# Fitting a minibinder to the surface of HadC

The surface this binder covers on HadC, a (3R)-hydroxyacyl-ACP dehydratase subunit from Pseudomonadota, runs along the exposed edge of a β-strand and spreads onto neighbouring helices and loops. A 78-residue minibinder lays its helices across this area and pairs a short strand of its own with the edge.

Target sequence: MEIDRSLIGTSSDTWIVEVERGAIRRFAEAIGDDNPLWRDAEFARSQGYPDVIAPPSFPVSFVMPDIPPWWEGLDRKRFLAGEHGFSYTRPITVGDVLSCRMTLLDVTRKEGRSGSMDLMLQEVRGLDAEGRDVFAHRRTTVYRGLDSKVRGS

Starting binder: QKLDEATKEQMKKYFKLMENLNLKQLLGILKIIQKQETGSDDSDDEEFEKMLYEQAKKAKVSLVDDPNEFRIPFIPFD

The two are predicted to dock like this:
């Protein structure tokens, strides 16, 4: 099954992320980042932050409870990570309760050395409990074409 | 306006922390993304692991001129 381009502009359901100190620490450890901003509240406060903050890449760890509609029926073995971009109005910090939603912004096709591929440009936006913007995470998922080696087996 | 001068300076400092990510850190981020998207842990697939390693080696963190964003291009273009 190929990507349904009629779904461009549609969004997932909203999901809630409750930011816990342990989740920030485990993420930082998983990516090998020892910066005290993510582990030491006293240090973070000395730098002007309210508590431990999360690394800028932290939103990659947010697990959606259900896959978005535009992934349904796709062969996820054909997925490959593409570009990831992050923007913030402020850092994510311990105690944040974030309302998250992913939107399919665009689908483009590129020809590569391994055949054709589709790029799903997606954006996760996170709002605080008062509905104010906190972060946007643009993520591209590459969907490798049917003329890839996977089909030839 | 939501972003004053003090906020812009704070965010600039925050994103600067990602300017010098090493290969281990980039690979760690990539593995988290890939596991979520595929829904599986392919840790025993040597060919796939080599591909992720090569993606991470080529990734260059980009601080855009607007201090409100940074990017990690994991796409193996060219």
């Amino acid at each position: 099954m190929e990507i349904d381009r009629s779904l461009i502009g549609t969004s997932s359901d909203t999901w809630i992320v409750e930011v816990e100190r342990g989740a920030i620490r485990r993420f930082a450890e998983a990516i090998g980042d020892d910066n005290p901003l993510w582990r030491d509240a006293e240090f973070a406060r000395s730098q002007g932050y309210p508590d431990v903050i999360a690394p800028p890449s932290f939103p990659v760890s947010f697990v959606m409870p259900d896959i978005p509609p535009w992934w349904e029926g796709l062969d996820r073995k054909r997925f490959l990570a593409g570009e990831h971009g992050f923007s913030y109005t402020r850092p994510i910090t311990v105690g944040d309760v974030l309302s998250c939603r992913m939107t399919l912004l665009d689908v483009t096709r590129k020809e590569g050395r391994s055949g054709s591929m589709d790029l799903m440009l997606q954006e996760v936006r996170g709002l605080d409990a008062e509905g104010r913007d906190v972060f946007a995470h643009r993520r591209t998922t590459v969907y490798r074409g049917l003329d890839s080696k996977v089909r030839g087996s | 306006q939501k972003l004053d001068e003090a906020t812009k300076e704070q965010m600039k400092k925050y994103f600067k922390l990602m300017e010098n990510l090493n290969l281990k850190q980039l690979l760690g981020i990539l593995k988290i993304i890939q596991k979520q998207e595929t829904g599986s842990d392919d840790s025993d697939d040597e060919e796939f692991e080599k591909m992720l390693y090569e993606q991470a080696k080529k990734a260059k963190v980009s601080l855009v001129d607007d201090p409100n964003e940074f990017r990690i291009p994991f796409i193996p273009f060219d």

Each candidate adds one or two mutations to the template, meaning the best design so far. All structures and outcomes here are computed predictions about the interface, not measurements.

## The second helix and the loops beyond it

What happens when the binder takes Glu37 to Gln and Phe74 to Glu? The candidate is predicted to bind worse. In the second helix, Gln37 still lies against target Trp71 and Phe79 and hydrogen bonds to target Thr141, but the neutral amide loses the salt bridge to target Arg139. Loop position 74 only grazes the target, before and after. The lost charge pair is a plausible cost, though either mutation could be responsible.

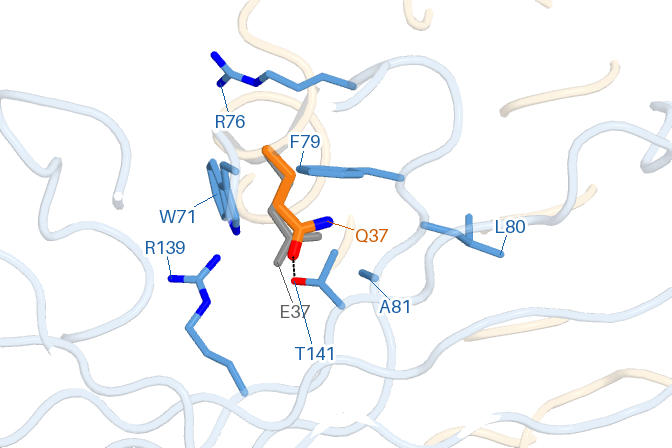
Glu37 to Gln near target Trp71, Arg139 and Thr141, with the old side chain in gray, the new one in orange and target residues in blue. Only one of the repeated predictions is pictured each time, with dashes for its possible hydrogen bonds; a bond that most other predictions lack is treated as absent in the text.

How does the binder fare with Ser40 to Ile and Phe48 to Tyr? The modelled interaction gets stronger. Ser40, in the loop after the second helix, has no lasting contact, whereas Ile40 rests on target Lys77, whose long hydrocarbon stem can suit a nonpolar neighbour. Position 48, in the third helix, has no regular partner with either ring. The contacts point toward Ile40 without isolating it, and both mutations enter the template.

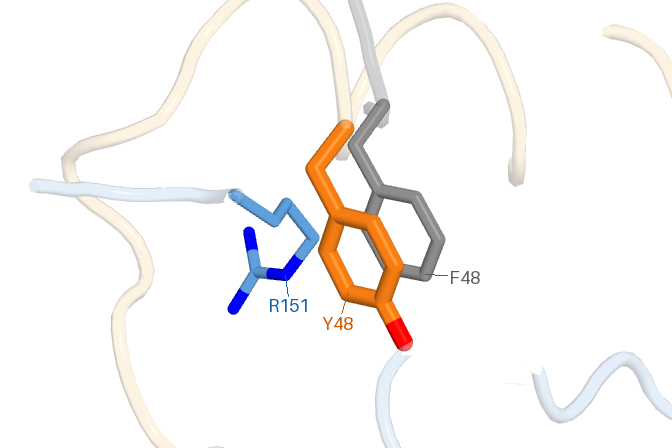
Phe48 to Tyr, shown with target Arg151.

What about Gln25 to Phe and Gln36 to Met, both in the binder's second helix? Predicted binding stays about the same. Position 25 trades a hydrogen bond to the backbone of target Gly32 for contact with target Ile31. Position 36 gives up hydrogen bonds to the target's Val60, Phe62 and Arg139 and leans on its Val63. New nonpolar contact may roughly repay the lost bonds, and the template is unchanged.

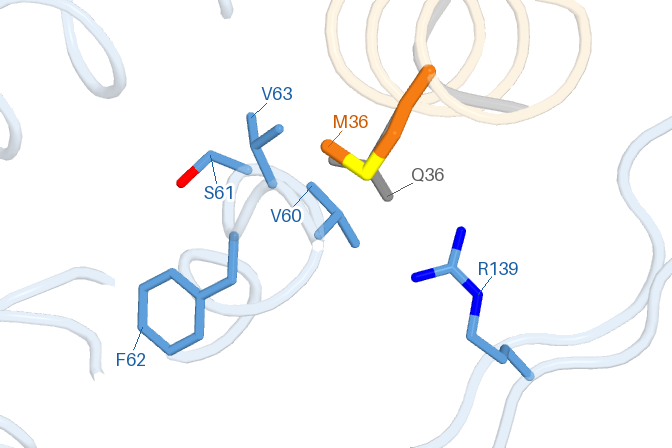
Gln36 to Met beside target Val60, Phe62, Val63 and Arg139.

## The amino terminus and first helix

What comes of Gln1 to Tyr together with Phe15 to Trp? This binder is predicted to bind worse. Tyr1 spreads over a target patch that includes Tyr88, Asp133 and Phe135, where glutamine hardly reaches. Trp15 keeps the old ring's contacts with target Pro56 and Tyr88 and adds target Phe86 and Ser87. Binder Phe74 does slip off target Ala81, but the contacts are mostly gains and do not readily explain the result.

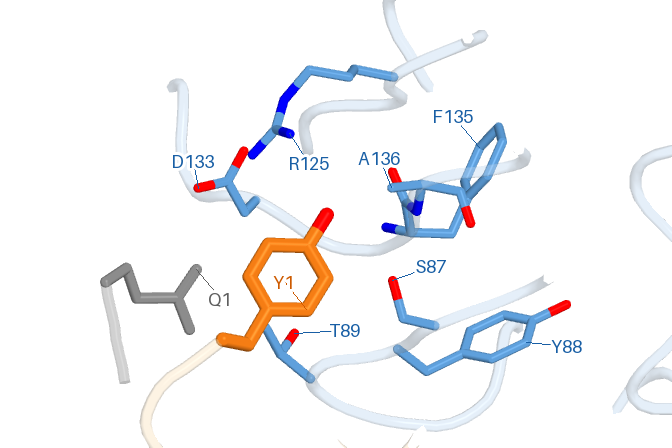
Gln1 to Tyr near target Tyr88, Thr89, Asp133 and Phe135, with the old binder overlaid on the new pose.

How does the binder's first helix respond to Met11 to Leu and Tyr14 to Gln? The modelled interaction gets weaker. Leu11 meets the same target residues as methionine: Tyr88, Arg90 and Pro91. Gln14 preserves the hydrogen bond to the backbone of target Ala54 but no longer reaches target Tyr88. A polar amide may be a poor substitute for a ring in this largely nonpolar patch, although Leu11 could share the blame.

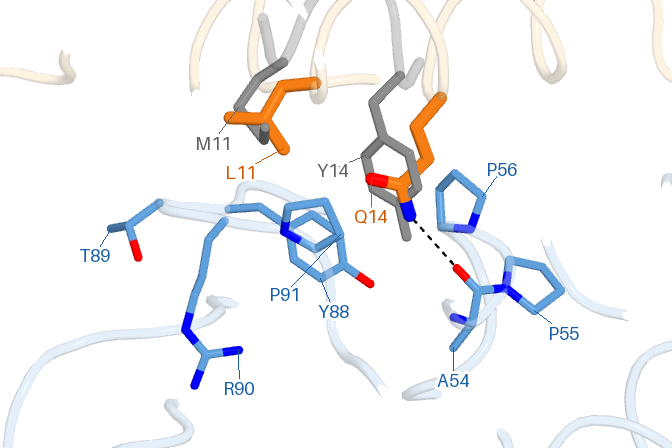
Met11 to Leu and Tyr14 to Gln among target Ala54, Pro56, Tyr88 and Pro91.

## The third helix and the approaches to the strand

Does it matter if the binder takes Asp45 to Asn and Tyr48 to Phe? The prediction hardly moves, so the template stays. Neither position holds a steady contact with the target in either form. Since this candidate restores the original Phe48, it supports the inference that Ile40 accounts for the earlier gain.

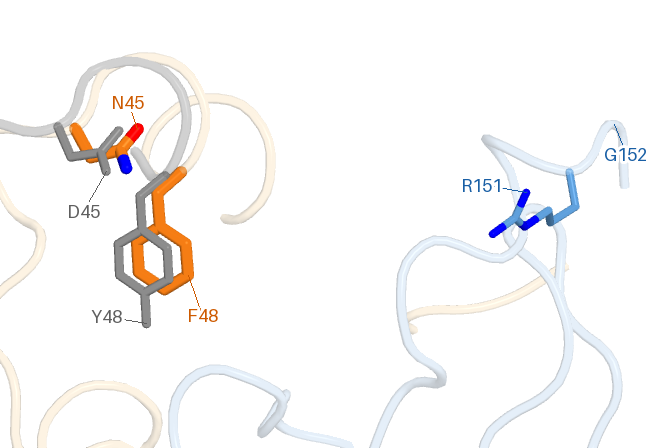
Asp45 to Asn and Tyr48 to Phe, shown with target Arg151 and Gly152.

What follows from Tyr14 to Met with Gln34 to Ile? The binder is predicted to bind about as well as the template, and neither mutation is kept. Met14 stays against target Ile53, Pro56 and Pro91, but loses the contact with target Tyr88 and the bond to target Ala54. Ile34 drops glutamine's hydrogen bonds to the target backbone at Phe79 and Ala81 and sits against target Leu80 and Ala81. Both changes could be harmless, or one could offset the other.

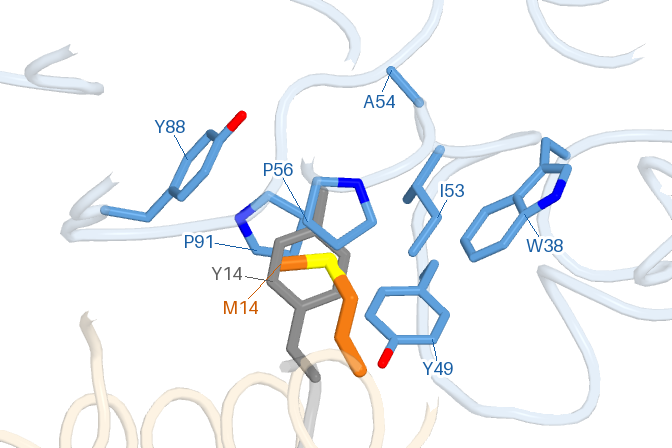
Tyr14 to Met among target Ile53, Ala54, Pro56, Tyr88 and Pro91.

And if the binder's mutations are Gln34 to Ser and Asn68 to Thr? The modelled interaction is essentially unchanged, as is the template. The short Ser34 loses both bonds to the target backbone and the contact with target Leu80, while position 68 only skims the target strand either way. This suggests that the hydrogen bonds of Gln34 bring little net benefit, perhaps because water satisfies those groups just as well.

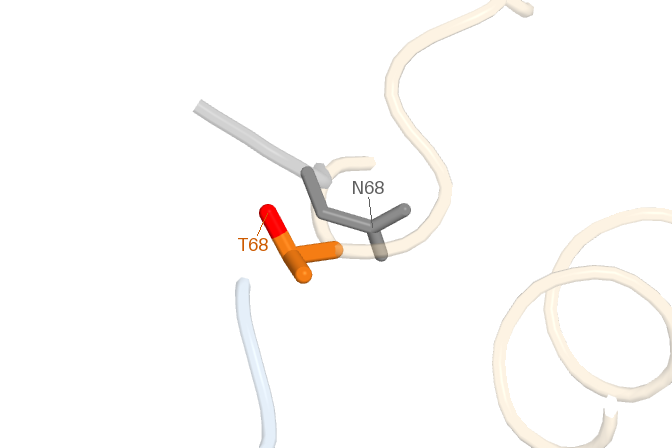
Asn68 to Thr, with no target residue near enough to be drawn.

## The strand edge and the helix beside it

What does Phe74 to Asn do on its own? It makes the modelled interaction weaker. The binder's ring rests on target Ala81, whereas asparagine merely brushes target Glu83, and binder Phe77 also loses target Leu119. The ring may help hold this loop against the target. That would fit the earlier candidate carrying Glu74, another polar replacement.

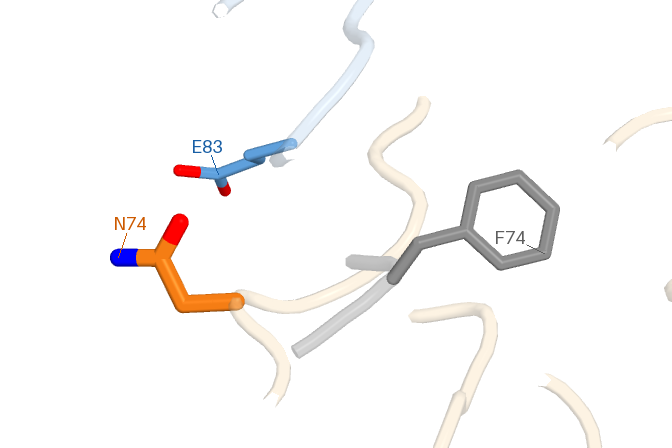
Phe74 to Asn near target Glu83, with the old binder superimposed on the new pose.

Where do Gln36 to Leu and Pro76 to Lys leave the binder? Predicted binding is level with the template, which is retained. Leu36 replaces glutamine's side-chain hydrogen bonds with contacts to target Ser61 and Val63, and its backbone still bonds to target Arg76. Position 76 has no consistent partner before or after. As with methionine, position 36 seems to tolerate a nonpolar side chain.

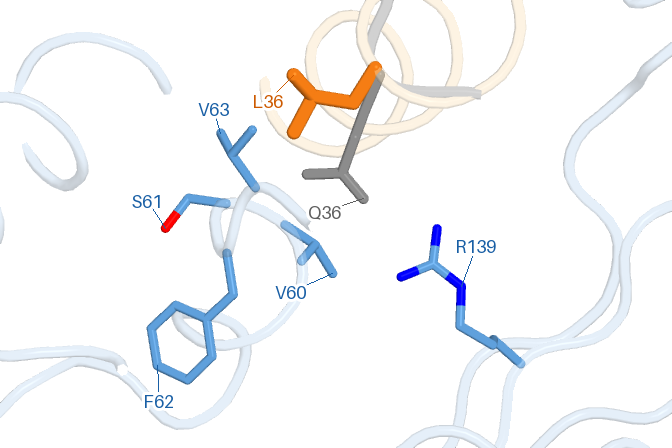
Gln36 to Leu beside target Val60, Ser61, Val63 and Arg139.

What is the effect of Phe70 to Trp in the binder's strand? The candidate is predicted to bind much as before and is set aside. Tryptophan keeps the contacts with target Pro56 and Phe86 and adds target Ser57. The backbone hydrogen bond with target Phe86 also survives, so phenylalanine appears to be large enough for this site.

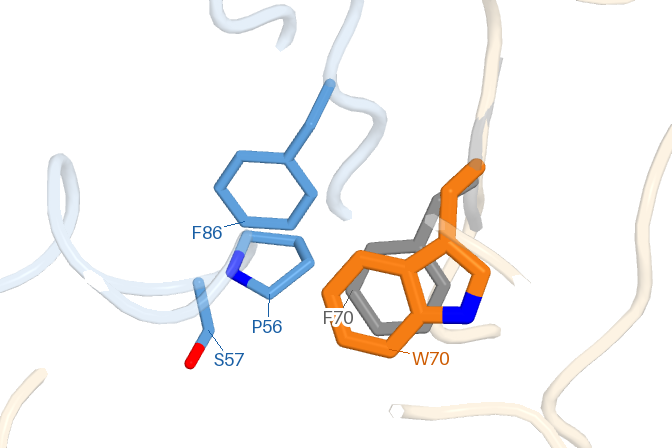
Phe70 to Trp next to target Pro56, Ser57 and Phe86.

How does Ile29 to Arg play out in the binder's second helix? The candidate is predicted to bind worse. Arginine keeps the contact with target Ile31 and gains a salt bridge to target Asp33 and a hydrogen bond to target Ser57. Those gains alone cannot explain the outcome. Possibly, stripping water from a charged group beside a nonpolar surface costs more than the new bonds return.

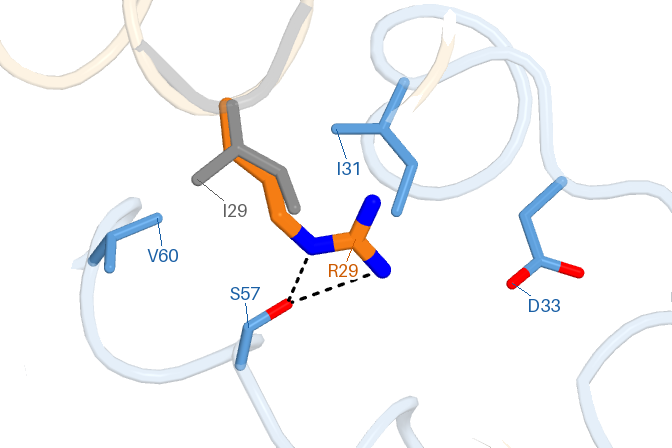
Ile29 to Arg among target Ile31, Asp33, Ser57 and Val60.

What about Thr38 to Met, further along the same helix? The modelled interaction holds about steady, and the template stands. Threonine lies against target Arg76, while methionine makes only glancing contacts. Elsewhere, binder Asp42 and Met51 pick up target Arg151, but binder Ile40, Glu69 and Phe77 lose contacts, so the shifts may cancel.

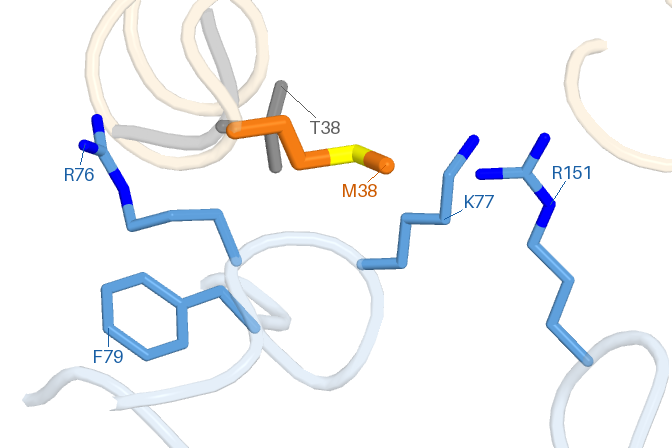
Thr38 to Met near target Arg76, Lys77, Phe79 and Arg151.

## Along the target strand, from Tyr88 to Leu80

What changes with Phe15 to Leu in the binder's first helix? Predicted binding is about the same, and the template keeps phenylalanine. Leucine reaches the same target residues, Pro56 and Tyr88. A medium-sized nonpolar side chain therefore seems sufficient here, even without a ring.

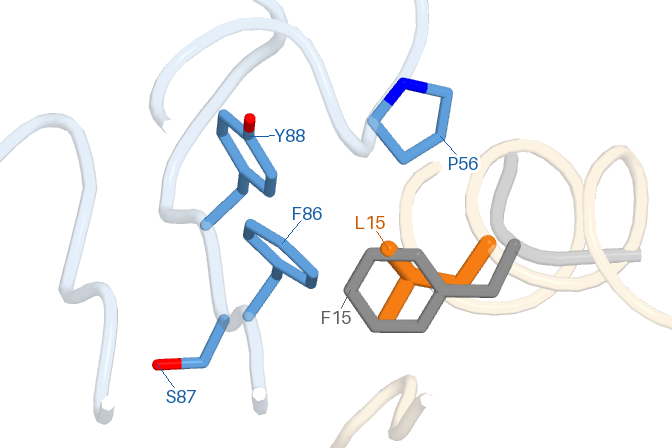
Phe15 to Leu beside target Pro56, Phe86, Ser87 and Tyr88.

How do Asp44 to Glu and Ile75 to Leu, both in binder loops, turn out? The candidate is predicted to bind better, and both mutations join the template. Position 44 has no stable contact either way, and Leu75 only just reaches target Glu83. Elsewhere, binder Glu69 now meets target Phe86, and binder Pro76 meets target Leu80. The strand and following loop may settle more closely, but neither mutation can be credited alone.

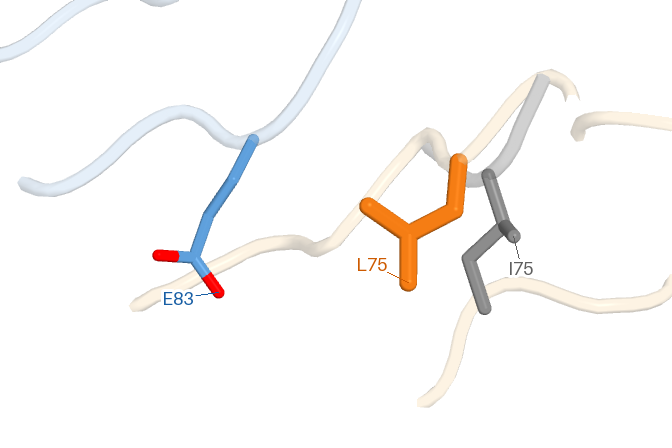
Ile75 to Leu, shown with target Glu83.

What does the binder make of Gln34 to Leu? The modelled interaction gets stronger, and this candidate becomes the template. Leucine gives up the hydrogen bond to the backbone of target Ala81 and nestles against target Leu80 and Ala81. Among other gains, binder Arg71 forms a salt bridge with target Glu83. A well-fitting nonpolar side chain probably suits this spot. Serine may be too small to benefit, and isoleucine may either fit differently or have its benefit masked by the accompanying Met14.

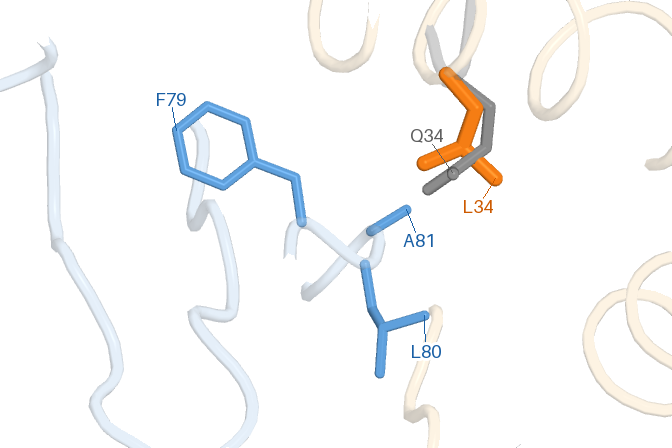
Gln34 to Leu beside target Phe79, Leu80 and Ala81.

## The whole interface

The best design overall carries Gln34 to Leu, Ser40 to Ile, Asp44 to Glu, Phe48 to Tyr and Ile75 to Leu. It is predicted to bind far better than the starting binder, and its interface is modelled with confidence.

Final binder: QKLDEATKEQMKKYFKLMENLNLKQLLGILKIILKQETGIDDSEDEEYEKMLYEQAKKAKVSLVDDPNEFRIPFLPFD

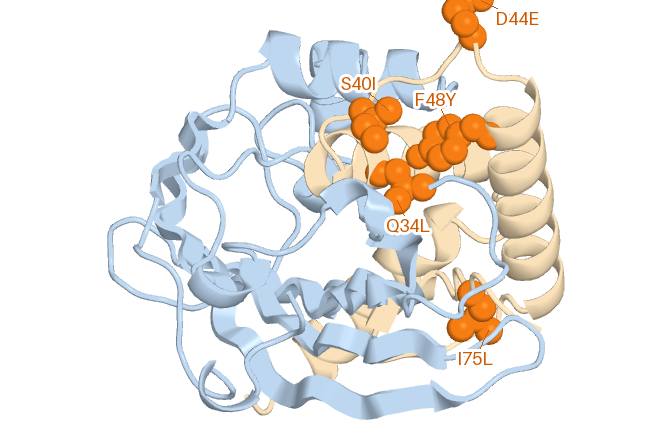
The final complex, with the target in pale blue, the binder in pale orange and side chains that differ from the start as orange spheres.

Against HadC, the predictions favor backbone pairing flanked by nonpolar side chains. Binder Phe70, Ile72 and Phe74 pair with the backbone of target Phe86, His84 and Glu83, respectively. Leucine is the favored choice at binder position 34, over target Leu80 and Ala81, and Ile40 probably helps against target Lys77. In the binder's first helix, Met11, Tyr14 and either Phe or Leu at 15 cover the patch around target Pro56, Tyr88 and Pro91. Binder Glu37 looks worth keeping opposite target Arg139, though it is never changed alone.

The models leave room for variation at binder positions 36, 38 and 48, and for either Phe or Trp at 70. They disfavor arginine in place of Ile29 and a polar residue in place of Phe74. Paired mutations also advise caution with glutamine at 14 and with larger side chains at 1 and 15. Extra contacts and hydrogen bonds do not reliably improve predicted binding, so the safer course is to keep the target's nonpolar patches covered with side chains that fit them.